# Minibinder variants against ribosomal RNA small subunit methyltransferase D

The target was ribosomal RNA small subunit methyltransferase D from Enterobacteriaceae.

Target sequence: MVDARCLDCFAGSGALGLEALSRYAADATLLEMDRAVSQQLQKNLATLKAANARVVNANTLAFLAQPGTPHHVVFVDPPFRKGLLEETLQLLETKGWLADDALIYVESEWKRSAARSGELGIIP

Starting binder sequence: NSHRRRPTVLTPGDVADFAERILRDGSRAMAKRTAIMLSGFRRNARTEADFRRYRRLYLRLERLYQ

Computed backbone of the complex, before any changes:
């Protein structure tokens, strides 16, 4: 059986395919800091009967700073804020949130620095 | 695990080409992960041509891991 665990680091309204995450992943965790937005997202999950998805009302950096579990597909669509994308990627890598060959989708035209060595090749 | 294989970072501009590569040479596990990623993007297609491309890629990937 080929199962995938999914993490949406800045879930918002869940526009990045919430229905698909709940149907095809082994589980999905959606992080949303805004209490009202997270409550609406929970209602949307209930409407879709997405029993394998959960919403965590939390600050993304604080949540990721704790020891993680491996995830196979990760969505990163942060609000525009200096350094937030980079900090999120660093925590994903260093705190154990990524499985082997994980796919990380970044909703921007951000480009990884060419020829970077090390872990992600994104930031040191 | 310091010996974990590297993640692949994708942006909107490269996800379809990545999917084509997985269809040619990817494992069943990568096909599933790629299909999950693409399922969200088919709703966000900006043109009818992009929508048809993403749907076709998604369905081909789905057949590989089902």
């Amino acid at each position: 059986m080929v199962d995938a665990r999914c993490l949406d680091c800045f879930a918002g309204s869940g526009a990045l395919g919430l229905e698909a995450l709940s149907r095809y992943a082994a589980d999905a965790t959606l992080l949303e800091m805004d209490r009202a937005v997270s409550q609406q997202l929970q209602k949307n999950l209930a409407t879709l009967k997405a029993a394998n998805a959960r919403v965590v009302n939390a600050n993304t950096l604080a949540f990721l700073a704790q020891p993680g579990t491996p995830h196979h597909v990760v969505f990163v669509d942060p609000p525009f804020r200096k350094g937030l994308l980079e900090e999120t990627l660093q925590l994903l890598e260093t705190k154990g949130w990524l499985a082997d060959d994980a796919l990380i989708y970044v909703e921007s035209e951000w480009k990884r620095s060419a020829a970077r060595s090390g872990e992600l090749g994104i930031i040191p | 695990n310091s010996h974990r294989r590297r993640p692949t970072v994708l942006t909107p501009g490269d996800v379809a080409d990545f999917a084509e590569r997985i269809l040619r040479d990817g494992s069943r596990a990568m096909a599933k992960r790629t299909a999950i990623m693409l399922s969200g993007f088919r709703r966000n297609a900006r043109t009818e041509a992009d929508f048809r491309r993403y749907r076709r890629l998604y369905l081909r990937l789905e057949r590989l891991y089902q």

All structures and outcomes described here came from computed predictions, and none from measurement.

## 1. Y65L

Y65L, in the binder's third helix, was predicted to strengthen binding. The tyrosine had only grazed target Y24, whereas leucine packed against it. The binder's second helix also gained contacts, A35 with target Y24 and I36 with target A25 and V73. The smaller side chain may have let both helices settle closer to this hydrophobic patch. This variant became the parent.

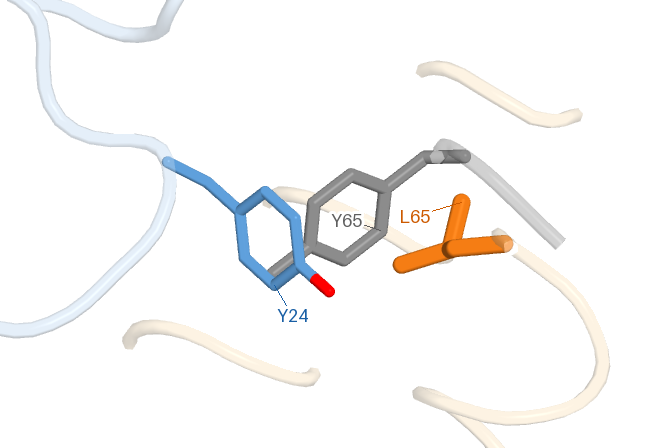
Y65L beside target Y24, with the old side chain in gray, the new one in orange and the target residue in blue. Dashes in these pictures mark polar contacts in a single prediction; only those that persist from model to model count as bonds in the text.

## 2. I36K

Computed binding went down sharply with I36K, in the binder's second helix. The isoleucine had sat among target C6, A20, Y24, A25 and V73, a largely nonpolar pocket. The variant could not be placed on the target with confidence, so its contacts were unknown. Burying a charged lysine in such a pocket would be costly, which probably explains the result. The parent kept I36.

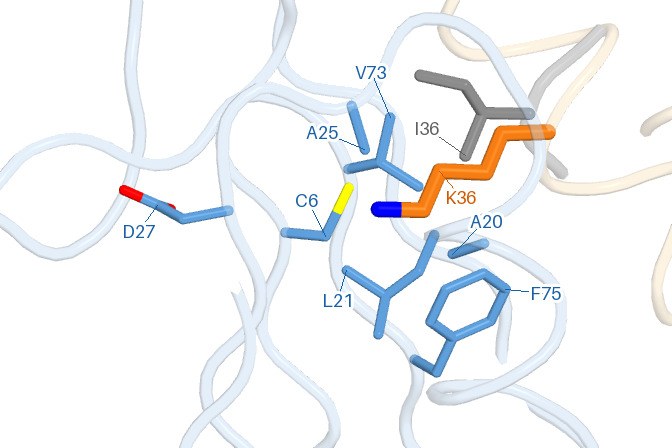
I36K laid onto the parent's pose, among target C6, A20, L21, A25, D27, V73 and F75.

## 3. R6G

R6G, in the loop before the binder's strand, was predicted to be harmless, with no clear gain either. The arginine had lain against target E119 and formed a salt bridge with it, while glycine only brushed target D101. Binder F41 also lost contact with target L16. The salt bridge apparently contributed little, as is common for charge pairs on flexible loops. The substitution was not carried forward.

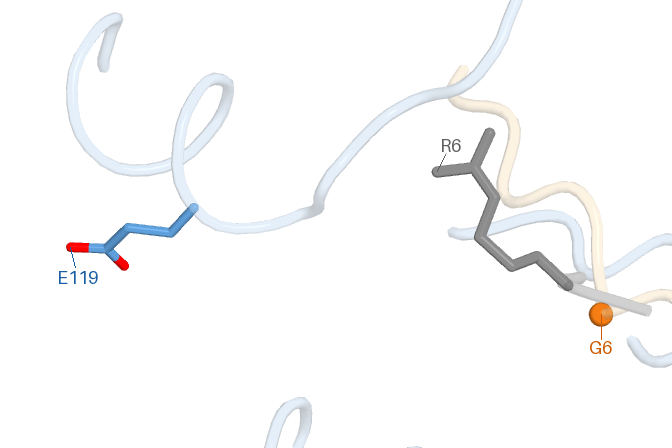
R6G shown with target E119.

## 4. T8F

With T8F in its strand, the binder was more likely to bind, by the model. The threonine had made backbone hydrogen bonds with target A102 and I104 and rested against target L103. Phenylalanine preserved all of this and also reached target D101. Elsewhere, binder R33 gained a salt bridge with target D3, and binder F41 lost contact with target L16. The larger ring plausibly helped by covering more surface while leaving the strand pairing intact. The parent was now Y65L+T8F.

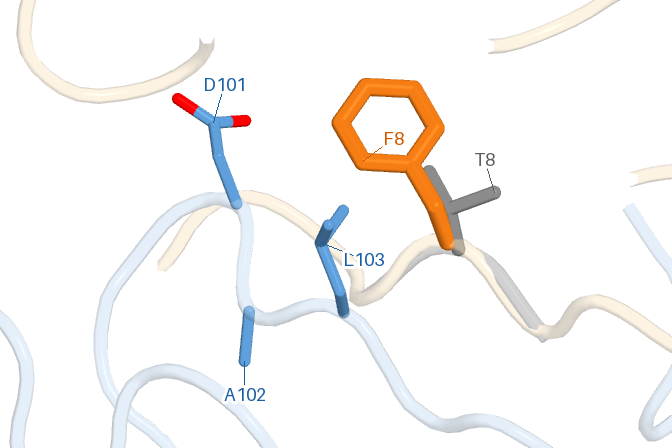
T8F alongside target D101, A102 and L103.

## 5. E62D

Computed binding stayed about level with E62D, in the binder's third helix. Both acids formed a salt bridge with target R23, and the shorter aspartate hydrogen-bonded to target Y24 where glutamate had packed against it. Binder F41 gained contact with target L16, while binder R43 lost contact with target E19. With the charge conserved, these exchanges seem to have balanced out. The parent retained E62.

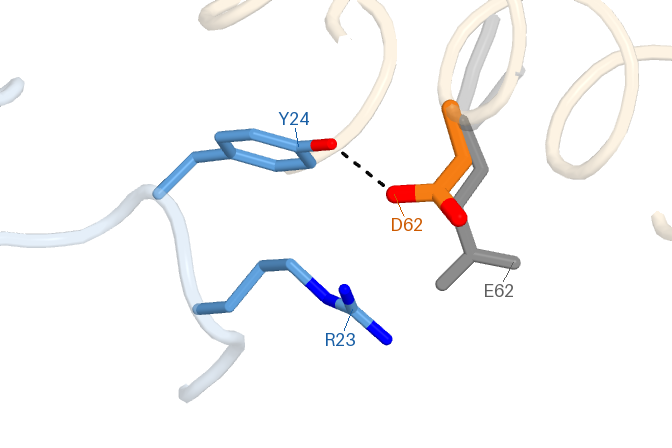
E62D next to target R23 and Y24.

## 6. R33L

R33L, in the binder's second helix, was predicted to be severely damaging. The arginine had formed a salt bridge with target D3, hydrogen-bonded to the backbone of target D100 and D101, and lain along target H72, V73 and L103. No reliable pose emerged for the variant. Leucine can offer nonpolar surface but cannot replace the charged, hydrogen-bonding tip of arginine, and that loss was the likely cause. The variant was dropped.

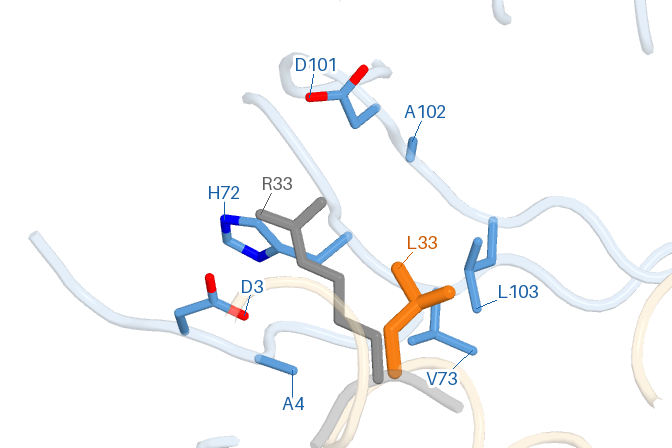
R33L superimposed on the parent's pose, with target D3, A4, H72, V73, D101, A102 and L103.

## 7. R6K

The conservative loop substitution R6K was predicted to weaken binding. In this parent, binder R6 made only glancing contact with target D101 and G121, and the lysine instead lay against target P124. These contacts did not explain the decline, particularly since removing the side chain altogether had been tolerated in an earlier parent. R6 stayed.

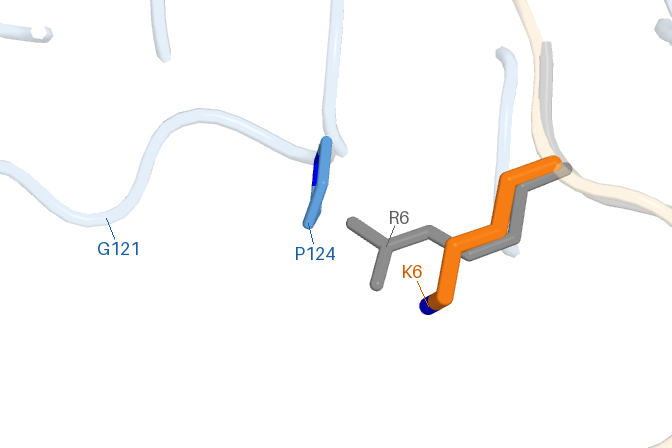
R6K near target G121 and P124.

## 8. R33N

R33N made the binder far less likely to bind, by the model. Asparagine still touched target V73 and L103 from the second helix, but lost the salt bridge with target D3, the packing against H72 and the hydrogen bonds to the D100 and D101 backbone.

Other contacts shifted too. Binder S39 and Y58 met target R23, and binder E62 traded its salt bridge with that arginine for a hydrogen bond to target Y24. Binder I36 and R43 lost contact with target C6 and E19, respectively. Together with R33L, this suggested that neither a nonpolar nor a short polar side chain could replace the reach and charge of arginine. The parent was unchanged.

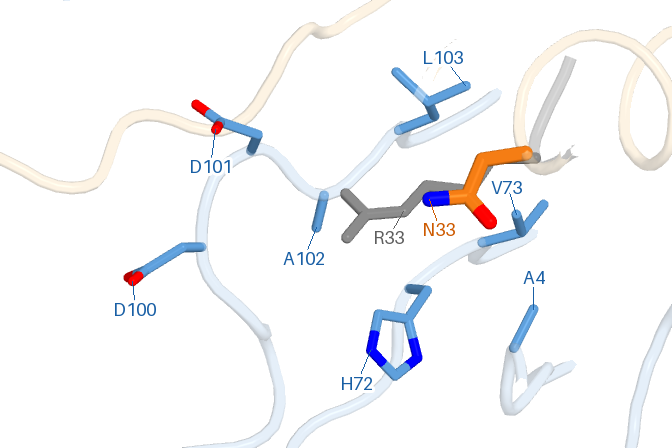
R33N with target A4, H72, V73 and D100 through L103.

## 9. I36Y

I36Y, in the binder's second helix, was predicted to be very harmful. Tyrosine kept the isoleucine's contacts with target C6, A20, Y24, A25 and V73 and added target L21 and F75. Binder Y58 gained contact with target Y24, and binder R43 lost contact with target E19.

The added contacts alone would not have suggested a decline. One possibility is that the pocket accommodated the bulky ring and its hydroxyl poorly. A preference for a compact, nonpolar side chain would fit both this result and I36K. Isoleucine was retained.

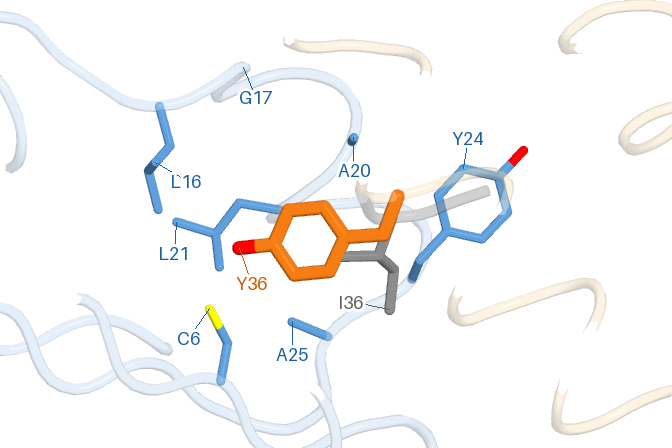
I36Y among target C6, L16, G17, A20, L21, Y24 and A25.

## 10. F41W

Computed binding went far down with F41W, further along the binder's second helix. Phenylalanine had packed against target Y105, but tryptophan found no consistent partner on the target. Binder R5 also lost its packing against target D101, and binder R43 against target E19. The larger indole may not have fitted where the phenyl ring lay, even though both are aromatic. The substitution was not kept.

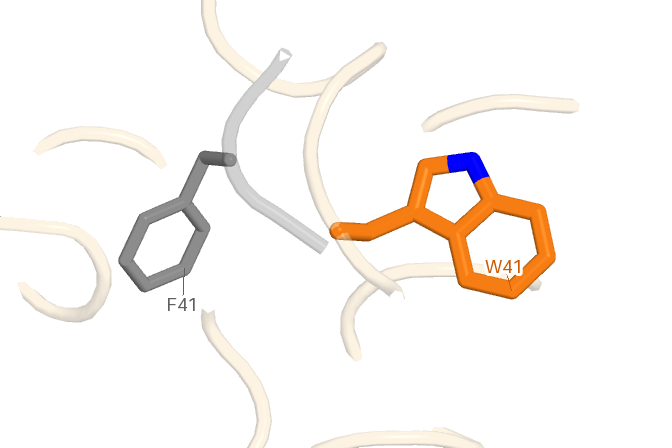
F41W with the parent laid onto the variant's pose and no target residue near enough to draw.

## 11. P12L

P12L, in the loop after the binder's strand, was predicted to weaken binding greatly. The proline had rested on target Y105, and the variant's position on the target was too uncertain to assign contacts. Proline restricts the backbone, so in this parent it may have held the loop in a suitable shape. Alternatively, leucine may have been too long for the space. The parent kept P12.

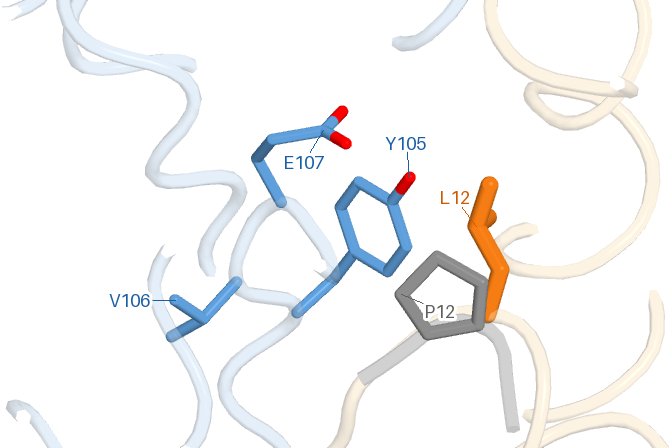
P12L beside target Y105, V106 and E107.

## 12. P12E

P12E, at the same loop position, was predicted to be highly damaging. As with leucine, replacing the proline that lay against target Y105 left no trustworthy pose. Repulsion from nearby target E107 could have contributed, but the uncharged leucine had also fared badly, so side-chain length or loop shape seemed the likelier shared cause. This variant was also set aside.

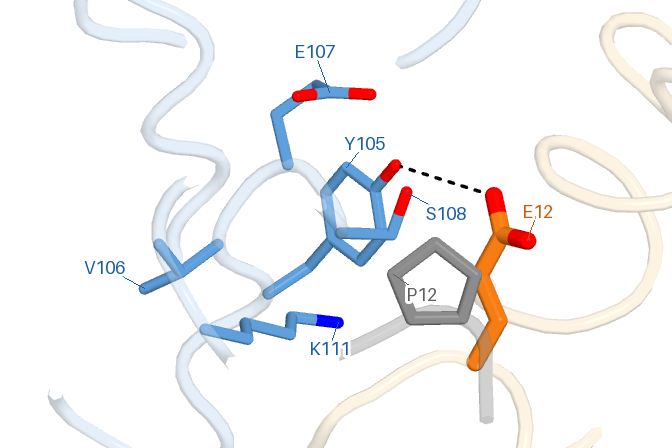
P12E with target Y105, V106, E107, S108 and K111.

## 13. D14N

Computed binding went up with D14N, in the loop leading into the binder's first helix. The aspartate had formed a salt bridge with target K111, whereas asparagine made no lasting contact with the target.

The new contacts appeared along the binder's strand, where V9 met target V106 and W110, and L10 met target L103. Meanwhile, binder P12 and V15 left target Y105, and binder I36 left target C6. Releasing the salt bridge may have allowed the loop to shift and the strand to pack more closely. The substitution was carried forward, making the parent Y65L+T8F+D14N.

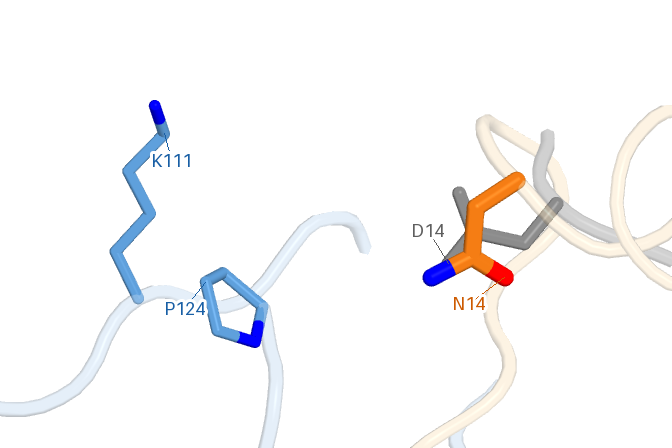
D14N shown with target K111 and P124.

## 14. T34I

T34I, in the binder's second helix, was predicted to be harmful. Isoleucine packed against target L103, which threonine had only skimmed. However, the salt bridge with target D3 passed from binder R33 to binder K32, and the backbone of binder G40 lost a hydrogen bond to target Y105. Binder R42 was no longer close to the like-charged target R23, but this relief and the added packing apparently did not offset the disturbed polar contacts. The parent kept T34.

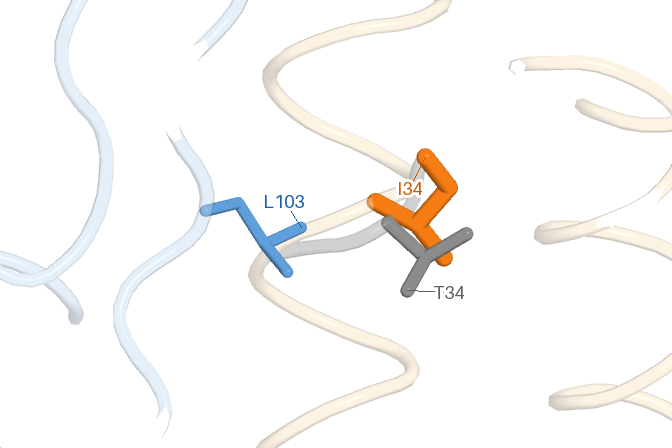
T34I next to target L103.

## 15. P12V

The loop substitution P12V was predicted to be tolerated, leaving computed binding about the same. In this parent, the proline lay against target E107 and no longer against Y105. Valine made only slight contact with target E109, and binder T11 and G13 lost their hydrogen bonds to that glutamate.

Proline was therefore not essential here. Compact valine may have fitted better than leucine or glutamate, or D14N may have made the loop more permissive. Because the parents differed, these explanations could not be separated. P12V was not adopted.

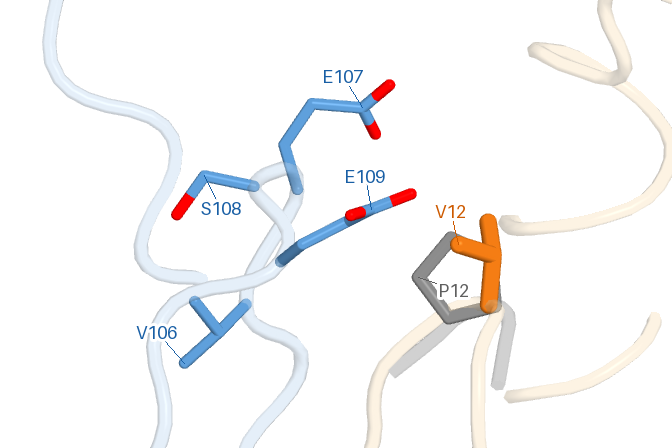
P12V alongside target V106, E107, S108 and E109.

## 16. F41W

F41W, now in the parent carrying D14N, was again predicted to weaken binding, though less severely. The phenylalanine's packing against target Y105 was lost, and tryptophan made no stable contact in its place. Binder V9 lost contact with target I104 and V106, and binder T11 lost its hydrogen bond to target E109. New contacts of binder R4 with target L98 and binder I36 with target C6 evidently did not compensate. A decline in both parents supported the idea that tryptophan was too large for this helix position. F41 was retained.

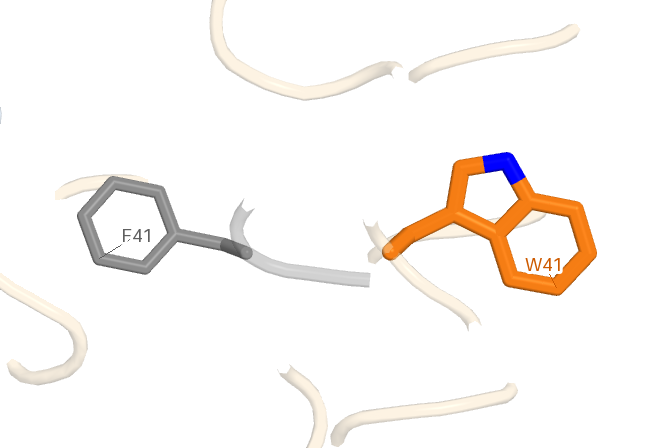
F41W with the D14N-containing parent laid onto the variant's pose, where no target residue lies close enough to be drawn.

## The best design and what the target wants

The best design of the series was Y65L+T8F+D14N. It was far more likely to bind than the starting design, by the model, and its interface was predicted with confidence.

Final binder sequence: NSHRRRPFVLTPGNVADFAERILRDGSRAMAKRTAIMLSGFRRNARTEADFRRYRRLYLRLERLLQ

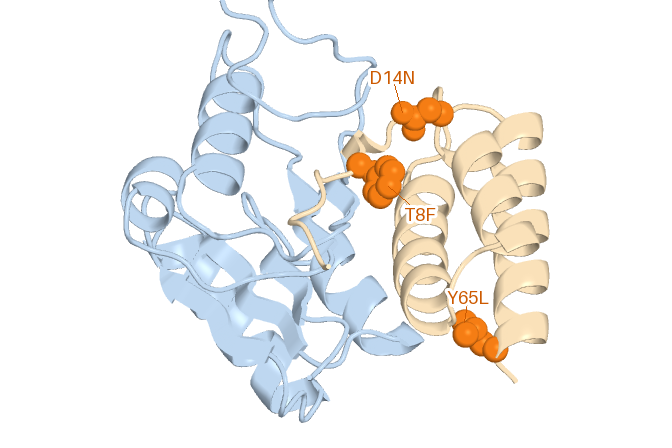
The whole final complex, with the target in pale blue, the binder in pale orange and the side chains of Y65L+T8F+D14N as orange spheres.

The predictions favored a binder strand that paired through the backbone of positions 8 and 10 with target A102, I104 and V106. Hydrophobic side chains covered this pairing, with phenylalanine preferred to threonine at position 8. Just beyond the strand, neutral asparagine was preferred to aspartate at position 14, even at the cost of a salt bridge.

In the binder's second helix, the predictions favored arginine at position 33 to reach target D3 and the backbone of D100 and D101. They also favored a compact, nonpolar isoleucine at 36 for the pocket around target A20, A25 and V73, and phenylalanine at 41 against target Y105. In the third helix, leucine at 65 suited target Y24 better than tyrosine did, and either acid served at 62.

By the same predictions, the binder substitutions to avoid were shorter, uncharged residues at 33, lysine or tyrosine at 36, and tryptophan at 41. Isoleucine at 34 and lysine at 6 carried lesser penalties. Position 12 was safest as proline, with valine tolerated in the parent carrying D14N. Extra contacts alone were a poor guide, since both I36Y and T34I added packing while computed binding went down.